# Mutating a minibinder against a Sphingobium alpha-subunit domain protein

A methionine lies on a helix at the heart of this site, with a tyrosine one turn along and a histidine-rich loop nearby. It belongs to the RNA polymerase alpha subunit C-terminal domain-containing protein of Sphingobium yanoikuyae, the target of a 65-residue minibinder. All structures and binding effects described here were computed, and none was measured.

Target sequence: MENRNPPEESAIIDSIVSLLGKLPVERIQPALARIHRQLGDTQGAPVADPSIHQLHCWGRISTRSCMALDYYGIQNFDLGHHQHVHLSHVASMTPRELAKVANLGALCCHEIIGILADYGWRLRDAHDLPAIMTRNTGNVRQWLAEEQAKRQASDDRNHALLREKADEGLTWEALADRHGLSAAPLRARLAAFERNMQYREANPLPATIGESARADARNGA

Starting binder: DDLKTKAKFLKKLFHYYFGEYAEEFVKKLNELVDSGKFTKEVFKEILKGFAKEYGDDFDDFADFF

Folding the sequences together gives this model.
Amino acid sequence: MENRNPPEESAIIDSIVSLLGKLPVERIQPALARIHRQLGDTQGAPVADPSIHQLHCWGRISTRSCMALDYYGIQNFDLGHHQHVHLSHVASMTPRELAKVANLGALCCHEIIGILADYGWRLRDAHDLPAIMTRNTGNVRQWLAEEQAKRQASDDRNHALLREKADEGLTWEALADRHGLSAAPLRARLAAFERNMQYREANPLPATIGESARADARNGA
Amino acid sequence: DDLKTKAKFLKKLFHYYFGEYAEEFVKKLNELVDSGKFTKEVFKEILKGFAKEYGDDFDDFADFF
């Protein structure tokens, strides 16, 4: 079946073959090996390099993926406790390396690959996927939606609790008692949430490729 | 090696969850490390404390360490 390629693809392939044909024959194999290696490592231009911490604060990545990568990064990227894993660090990993990160299952691996793609990154040698990443995980989209809904519900609940405390002048004990909670853990949770809100304000998340395209369409229309 | 990684990881958590008060907890952690009292069991107890305080997502990490 000779016409399986789109016309544009066929023209590109013909051009590549024509250019390779200008090389001495003994250089063709090394050139092909180099091209294969570079295409495996070459990605579209990344549009931003947010940290995993930043993505987590904004609810774009699961806590499981965030903590697993943070732990991995200490040993494998020589990061101190004030330094965060960035998408550029994750992109330096092969799929086999990612699959071996402790406490990452197939769903988390798919989550991380999707986030890389959202910002124009991909794993090194992305063509070499281990079996765990090629298994049909038919619920990836559903799982991602559920994780995001869970984090949004948590944010909404925390906002509501802080508003209630402020509006009614409640002590931590009175607020906790009203909701059947322990005061010290509630106070600690809401203090961390407030610091997270301050962090988001100081560290706005860069737009993804898709978000930039939608913004451009609105402005260009 | 592994205990060093665990100590650095806890310092990340302290800075994330305690903000400007993290240095007090870092100092206490360093005292445990320097005195040889920081063990895998102590690490798990500290992490369980975080799970109790910040609960929602930490339950999945029972087997992490």
């Amino acid at each position: 079946m000779e016409n399986r390629n789109p016309p544009e693809e066929s023209a590109i392939i013909d051009s590549i073959v024509s250019l390779l044909g200008k090389l001495p024959v003994e250089r063709i194999q090394p050139a092909l090996a180099r091209i294969h290696r570079q295409l495996g490592d070459t990605q579209g231009a990344p549009v931003a390099d947010p940290s995993i911490h930043q993505l987590h604060c904004w609810g774009r990545i699961s806590t499981r993926s965030c903590m697993a990568l943070d732990y991995y990064g200490i040993q494998n990227f020589d990061l101190g406790h004030h330094q965060h894993v960035h998408l550029s660090h994750v992109a330096s990993m092969t799929p086999r390396e990612l699959a071996k990160v402790a406490n990452l299952g197939a769903l988390c691996c798919h989550e991380i690959i999707g986030i890389l793609a959202d910002y124009g990154w991909r794993l090194r040698d992305a063509h070499d996927l281990p079996a765990i990443m090629t298994r049909n995980t038919g619920n990836v989209r559903q799982w991602l939606a559920e994780e995001q809904a869970k984090r949004q519900a948590s944010d909404d609940r925390n906002h509501a609790l802080l508003r209630e405390k402020a509006d009614e002048g409640l002590t931590w004990e009175a607020l906790a008692d009203r909701h059947g909670l322990s005061a010290a853990p509630l106070r600690a949770r809401l203090a961390a949430f407030e610091r997270n809100m301050q962090y988001r304000e100081a560290n706005p998340l860069p737009a993804t490729i898709g978000e930039s395209a939608r913004a451009d369409a609105r402005n260009g229309a | 090696d592994d205990l060093k990684t665990k100590a650095k990881f806890l310092k990340k958590l302290f800075h994330y969850y305690f903000g400007e008060y993290a240095e007090e907890f870092v100092k206490k952690l360093n005292e445990l490390v320097d005195s040889g009292k920081f063990t895998k069991e102590v690490f798990k107890e500290i992490l369980k404390g975080f799970a109790k305080e910040y609960g929602d997502d930490f339950d999945d990490f029972a087997d992490f360490f």

In the starting model, the binder's first helix lay against target M67, Y71, I74 and the loop around H81. Its fourth helix met target T63, R64, M67 and N103. Each round mutated the best design so far and was judged against it.

## Round 1: F9W

F9W left predicted binding essentially unchanged. Binder F9, in the first helix, had rested against target M67, Y71 and I74. Tryptophan kept those partners, reached target D70 and hydrogen-bonded to the M67 backbone, while binder D57 lost its salt bridge to target R151. The larger ring fitted without a net benefit, so F9 stayed.

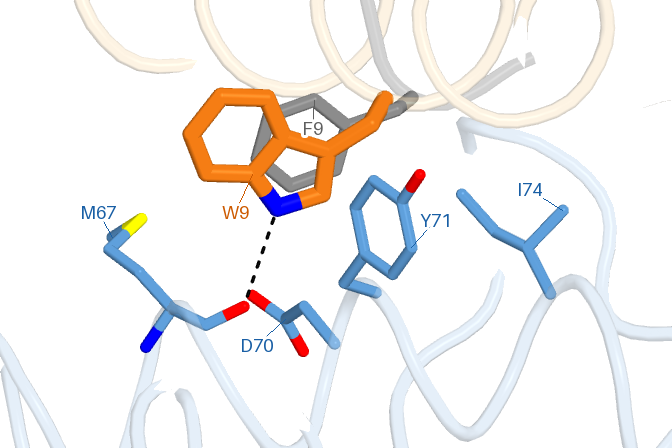
F9W beside target M67, D70, Y71 and I74, with the old side chain gray, the new one orange and target residues blue. Each close-up shows one of several predicted models, with close polar atoms joined by dashes; a bond that most other predictions lack is treated as absent in the text.

## Round 2: F9Y

F9Y reduced predicted binding. Tyrosine still met target Y71 and I74 but let go of M67, and binder F64 lost target Y71. Both phenylalanine and tryptophan had reached the methionine, which suggests that this contact mattered and that a hydroxyl suited it poorly.

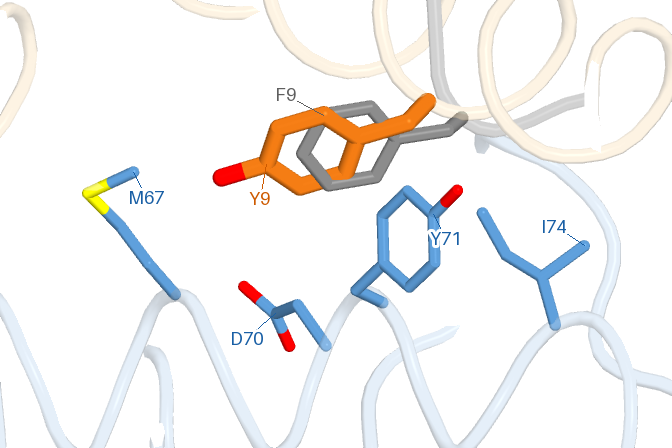
F9Y with target M67, D70, Y71 and I74.

## Round 3: L13Q

L13Q produced a large predicted gain and was carried forward. Leucine, a turn beyond F9 on the binder's first helix, had leaned on target M67, whereas glutamine only grazed target D70. Elsewhere, binder F61 gained target Y71 and N103, and binder D57 settled against target R64. The losses included the D57 salt bridge to target R151 and binder F9's contact with target I74.

Glutamine's own contact hardly explains the gain. Removing the leucine may have let the fourth helix seat better around the methionine.

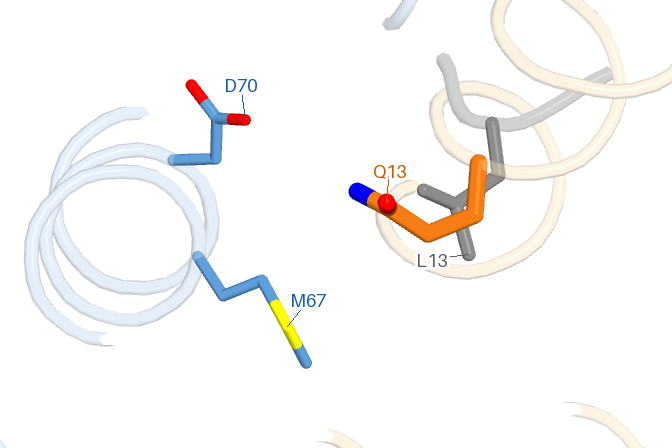
L13Q near target M67 and D70.

## Round 4: F64L

F64L was predicted to destabilize the complex greatly. Near the end of the binder's fourth helix, F64 had covered target A102 and N103. Leucine kept N103 and made a backbone hydrogen bond to it, but traded A102 for M67, while binder D57 lost target R64. In this design, the smaller side chain seemed to change how the helix sat.

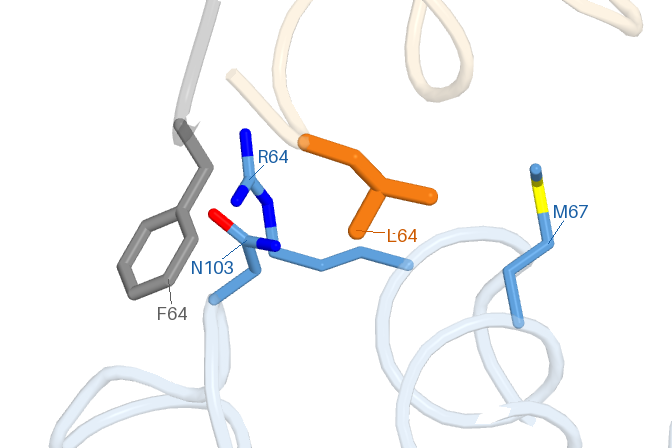
F64L with target R64, M67 and N103, the old binder laid onto the new pose.

## Round 5: F61Y

A large predicted loss followed F61Y. From the fourth helix, binder F61 had spanned target M67, Y71 and N103, but tyrosine retained only M67. Binder D57 and F58 also lost their target contacts, and new ones, including a salt bridge from binder D56 to target R157, did not compensate. There was probably little room for a hydroxyl where the ring sat.

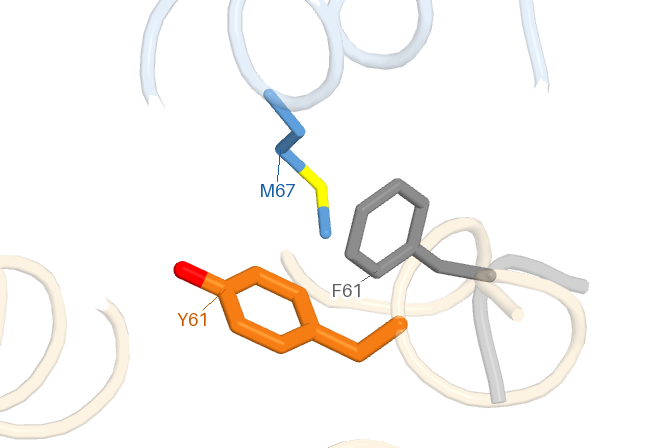
F61Y beside target M67, the old binder laid onto the new pose.

## Round 6: F58N

With F58N, predicted binding fell sharply. Binder F58, also in the fourth helix, had lain against target M67. Asparagine found no lasting partner and the binder shifted, separating its D57 from target T63 and R64 and its F61 from target Y71. A small polar amide was presumably a poor replacement for a ring against methionine.

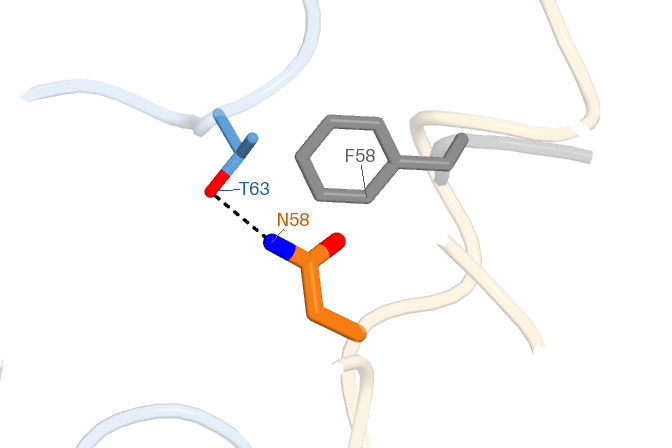
F58N near target T63, the old binder laid onto the new pose.

## Round 7: D57N

D57N greatly reduced predicted binding. The binder's aspartate had sat against target T63 and R64, while asparagine merely brushed T63 and M67. Binder F61 lost target Y71, and binder F64 lost target A102. The two side chains are nearly the same size, so the negative charge beside target R64 likely helped position the fourth helix.

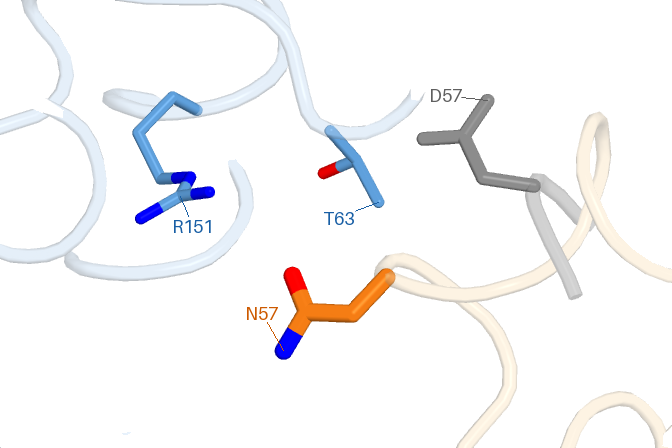
D57N with target T63 and R151, the old binder laid onto the new pose.

## Round 8: F58L

F58L gave a predicted loss, though a milder one than asparagine had. Leucine touched target R64 in place of M67. Once again binder D57 left target T63 and R64, and binder F61 left target Y71. Hydrophobicity apparently recovered part of the phenylalanine's role, but neither replacement held the methionine.

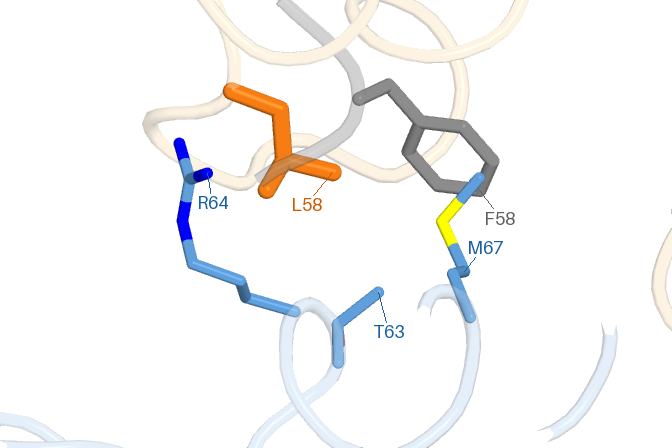
F58L with target T63, R64 and M67, the old binder laid onto the new pose.

## Round 9: K8T

Predicted binding improved with K8T, which joined L13Q in the best design so far. On the binder's first helix, lysine had touched only target I74. Threonine kept that contact and added target G80 and H81, and binder K12 came against I74 as well. The short, branched side chain may have fitted this junction of helix and loop more snugly than a long, flexible one.

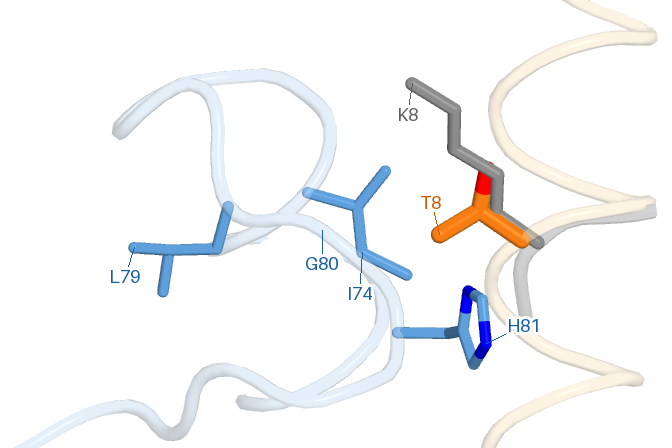
K8T among target I74, L79, G80 and H81.

## Round 10: D63G

D63G was predicted to destabilize the complex. Neither aspartate nor glycine at this fourth-helix position made a persistent contact with the target, yet the neighboring binder F64 lost target A102. Glycine favors helices poorly and may have loosened the end of this one.

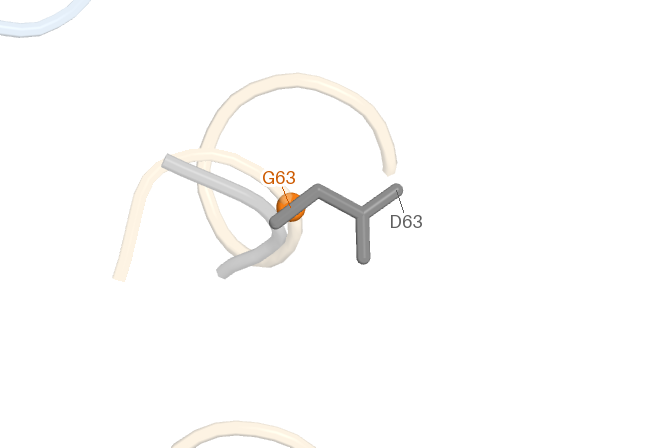
D63G, with no target residue close enough to draw.

## Round 11: F64L

F64L, now in the design carrying K8T, left predicted binding about the same and was not kept. This time leucine preserved the phenylalanine's contacts with target A102 and N103. Target R64 also gained a salt bridge from binder D57 and closer contact with binder D60. The contrast with round 4 suggests that leucine could serve when those contacts survived, although how the distant threonine allowed this was unclear.

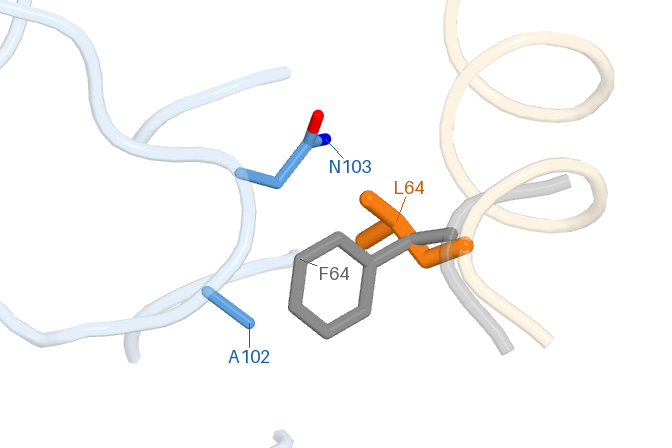
F64L against target A102 and N103.

## Round 12: D1M

D1M brought a predicted loss. The binder's first residue lay in a loop and had no stable contact with the target as either aspartate or methionine, so the contacts did not explain the result. An acidic residue can stabilize the start of a helix, which is one possible reason.

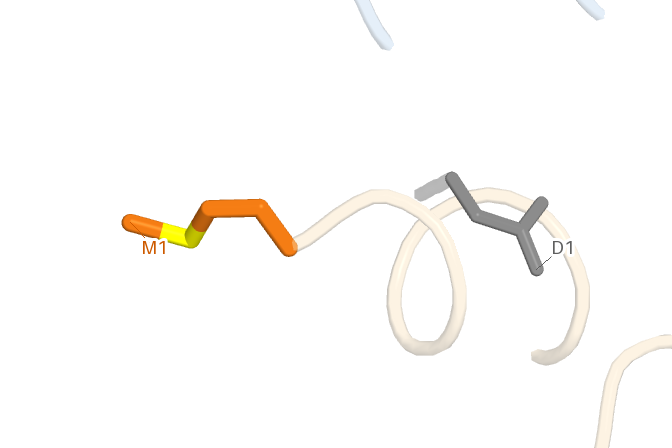
D1M, the old binder laid onto the new pose, with no target residue close enough to draw.

## Round 13: F18Y

F18Y caused a large predicted loss. Binder F18, in the first helix, had only skimmed target R195. With tyrosine the complex could not be modelled reliably, leaving no new contacts to interpret. The hydroxyl might have disturbed the binder's own packing, but that is conjecture.

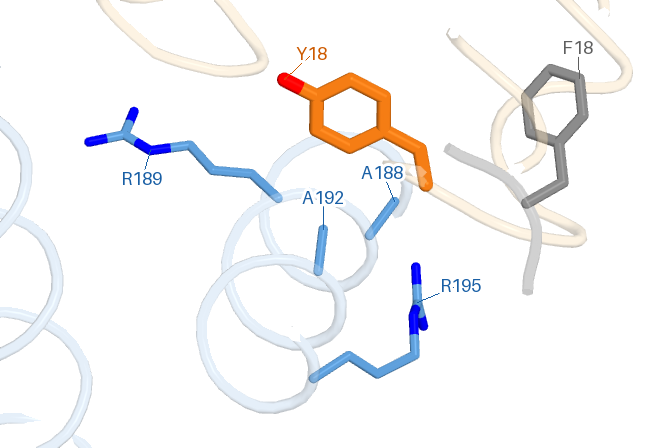
F18Y near target A188, R189, A192 and R195.

## Round 14: F61Y

Repeated in the presence of K8T, F61Y again reduced predicted binding sharply. As before, tyrosine kept target M67 but gave up Y71 and N103. Binder D60 lost a salt bridge to target R64, and binder F64 lost target A102. The same failure in both backgrounds strengthened the inference that the hydroxyl did not fit.

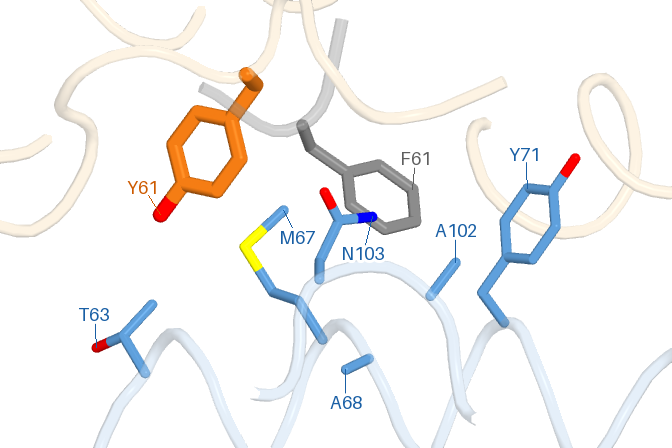
F61Y among target T63, M67, A68, Y71, A102 and N103.

## Round 15: F61P

F61P was predicted to destabilize the complex severely. Proline held none of the phenylalanine's contacts with target M67, Y71 and N103. Binder D60 again lost its salt bridge to target R64, and binder Y16 left target H56. Proline both removed the aromatic ring and lacked the backbone NH that a helix needs, and either could have contributed.

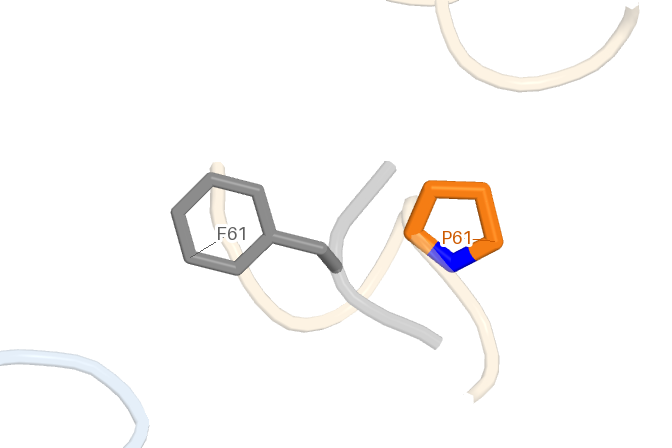
F61P, the old binder laid onto the new pose, with no target residue close enough to draw.

## What the target wants from a binder

The best design overall was L13Q+K8T, with a confidently modelled interface and a large predicted gain over the start.

Final binder: DDLKTKATFLKKQFHYYFGEYAEEFVKKLNELVDSGKFTKEVFKEILKGFAKEYGDDFDDFADFF

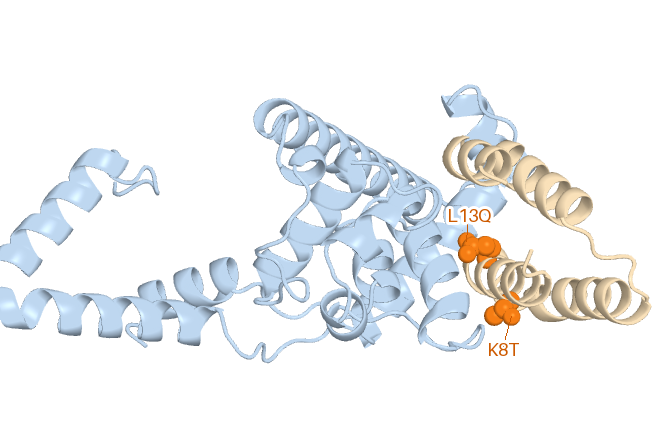
The whole final complex, with the target pale blue, the binder pale orange and the side chains that differ from the start as orange spheres.

The predictions favored aromatic rings around target M67 and Y71. That meant phenylalanine at binder positions 58 and 61, and phenylalanine or tryptophan at 9. Binder position 64 did best covering target A102 and N103, which phenylalanine managed in both backgrounds where it was challenged and leucine only alongside K8T.

Around this core, the models preferred aspartate at binder 57 beside target T63 and R64, glutamine over leucine at 13, and threonine over lysine at 8 against target I74, G80 and H81. Binder K12 and H15 also met the histidine-rich loop, and binder D60 paired with target R64, but these positions were never varied.

The predictions argued against tyrosine at binder 9, 18 or 61, smaller side chains at 58, a neutral amide at 57, and proline or glycine at the fourth-helix positions where they were tried. They also favored keeping binder D1 and D63, even though neither held on to the target directly.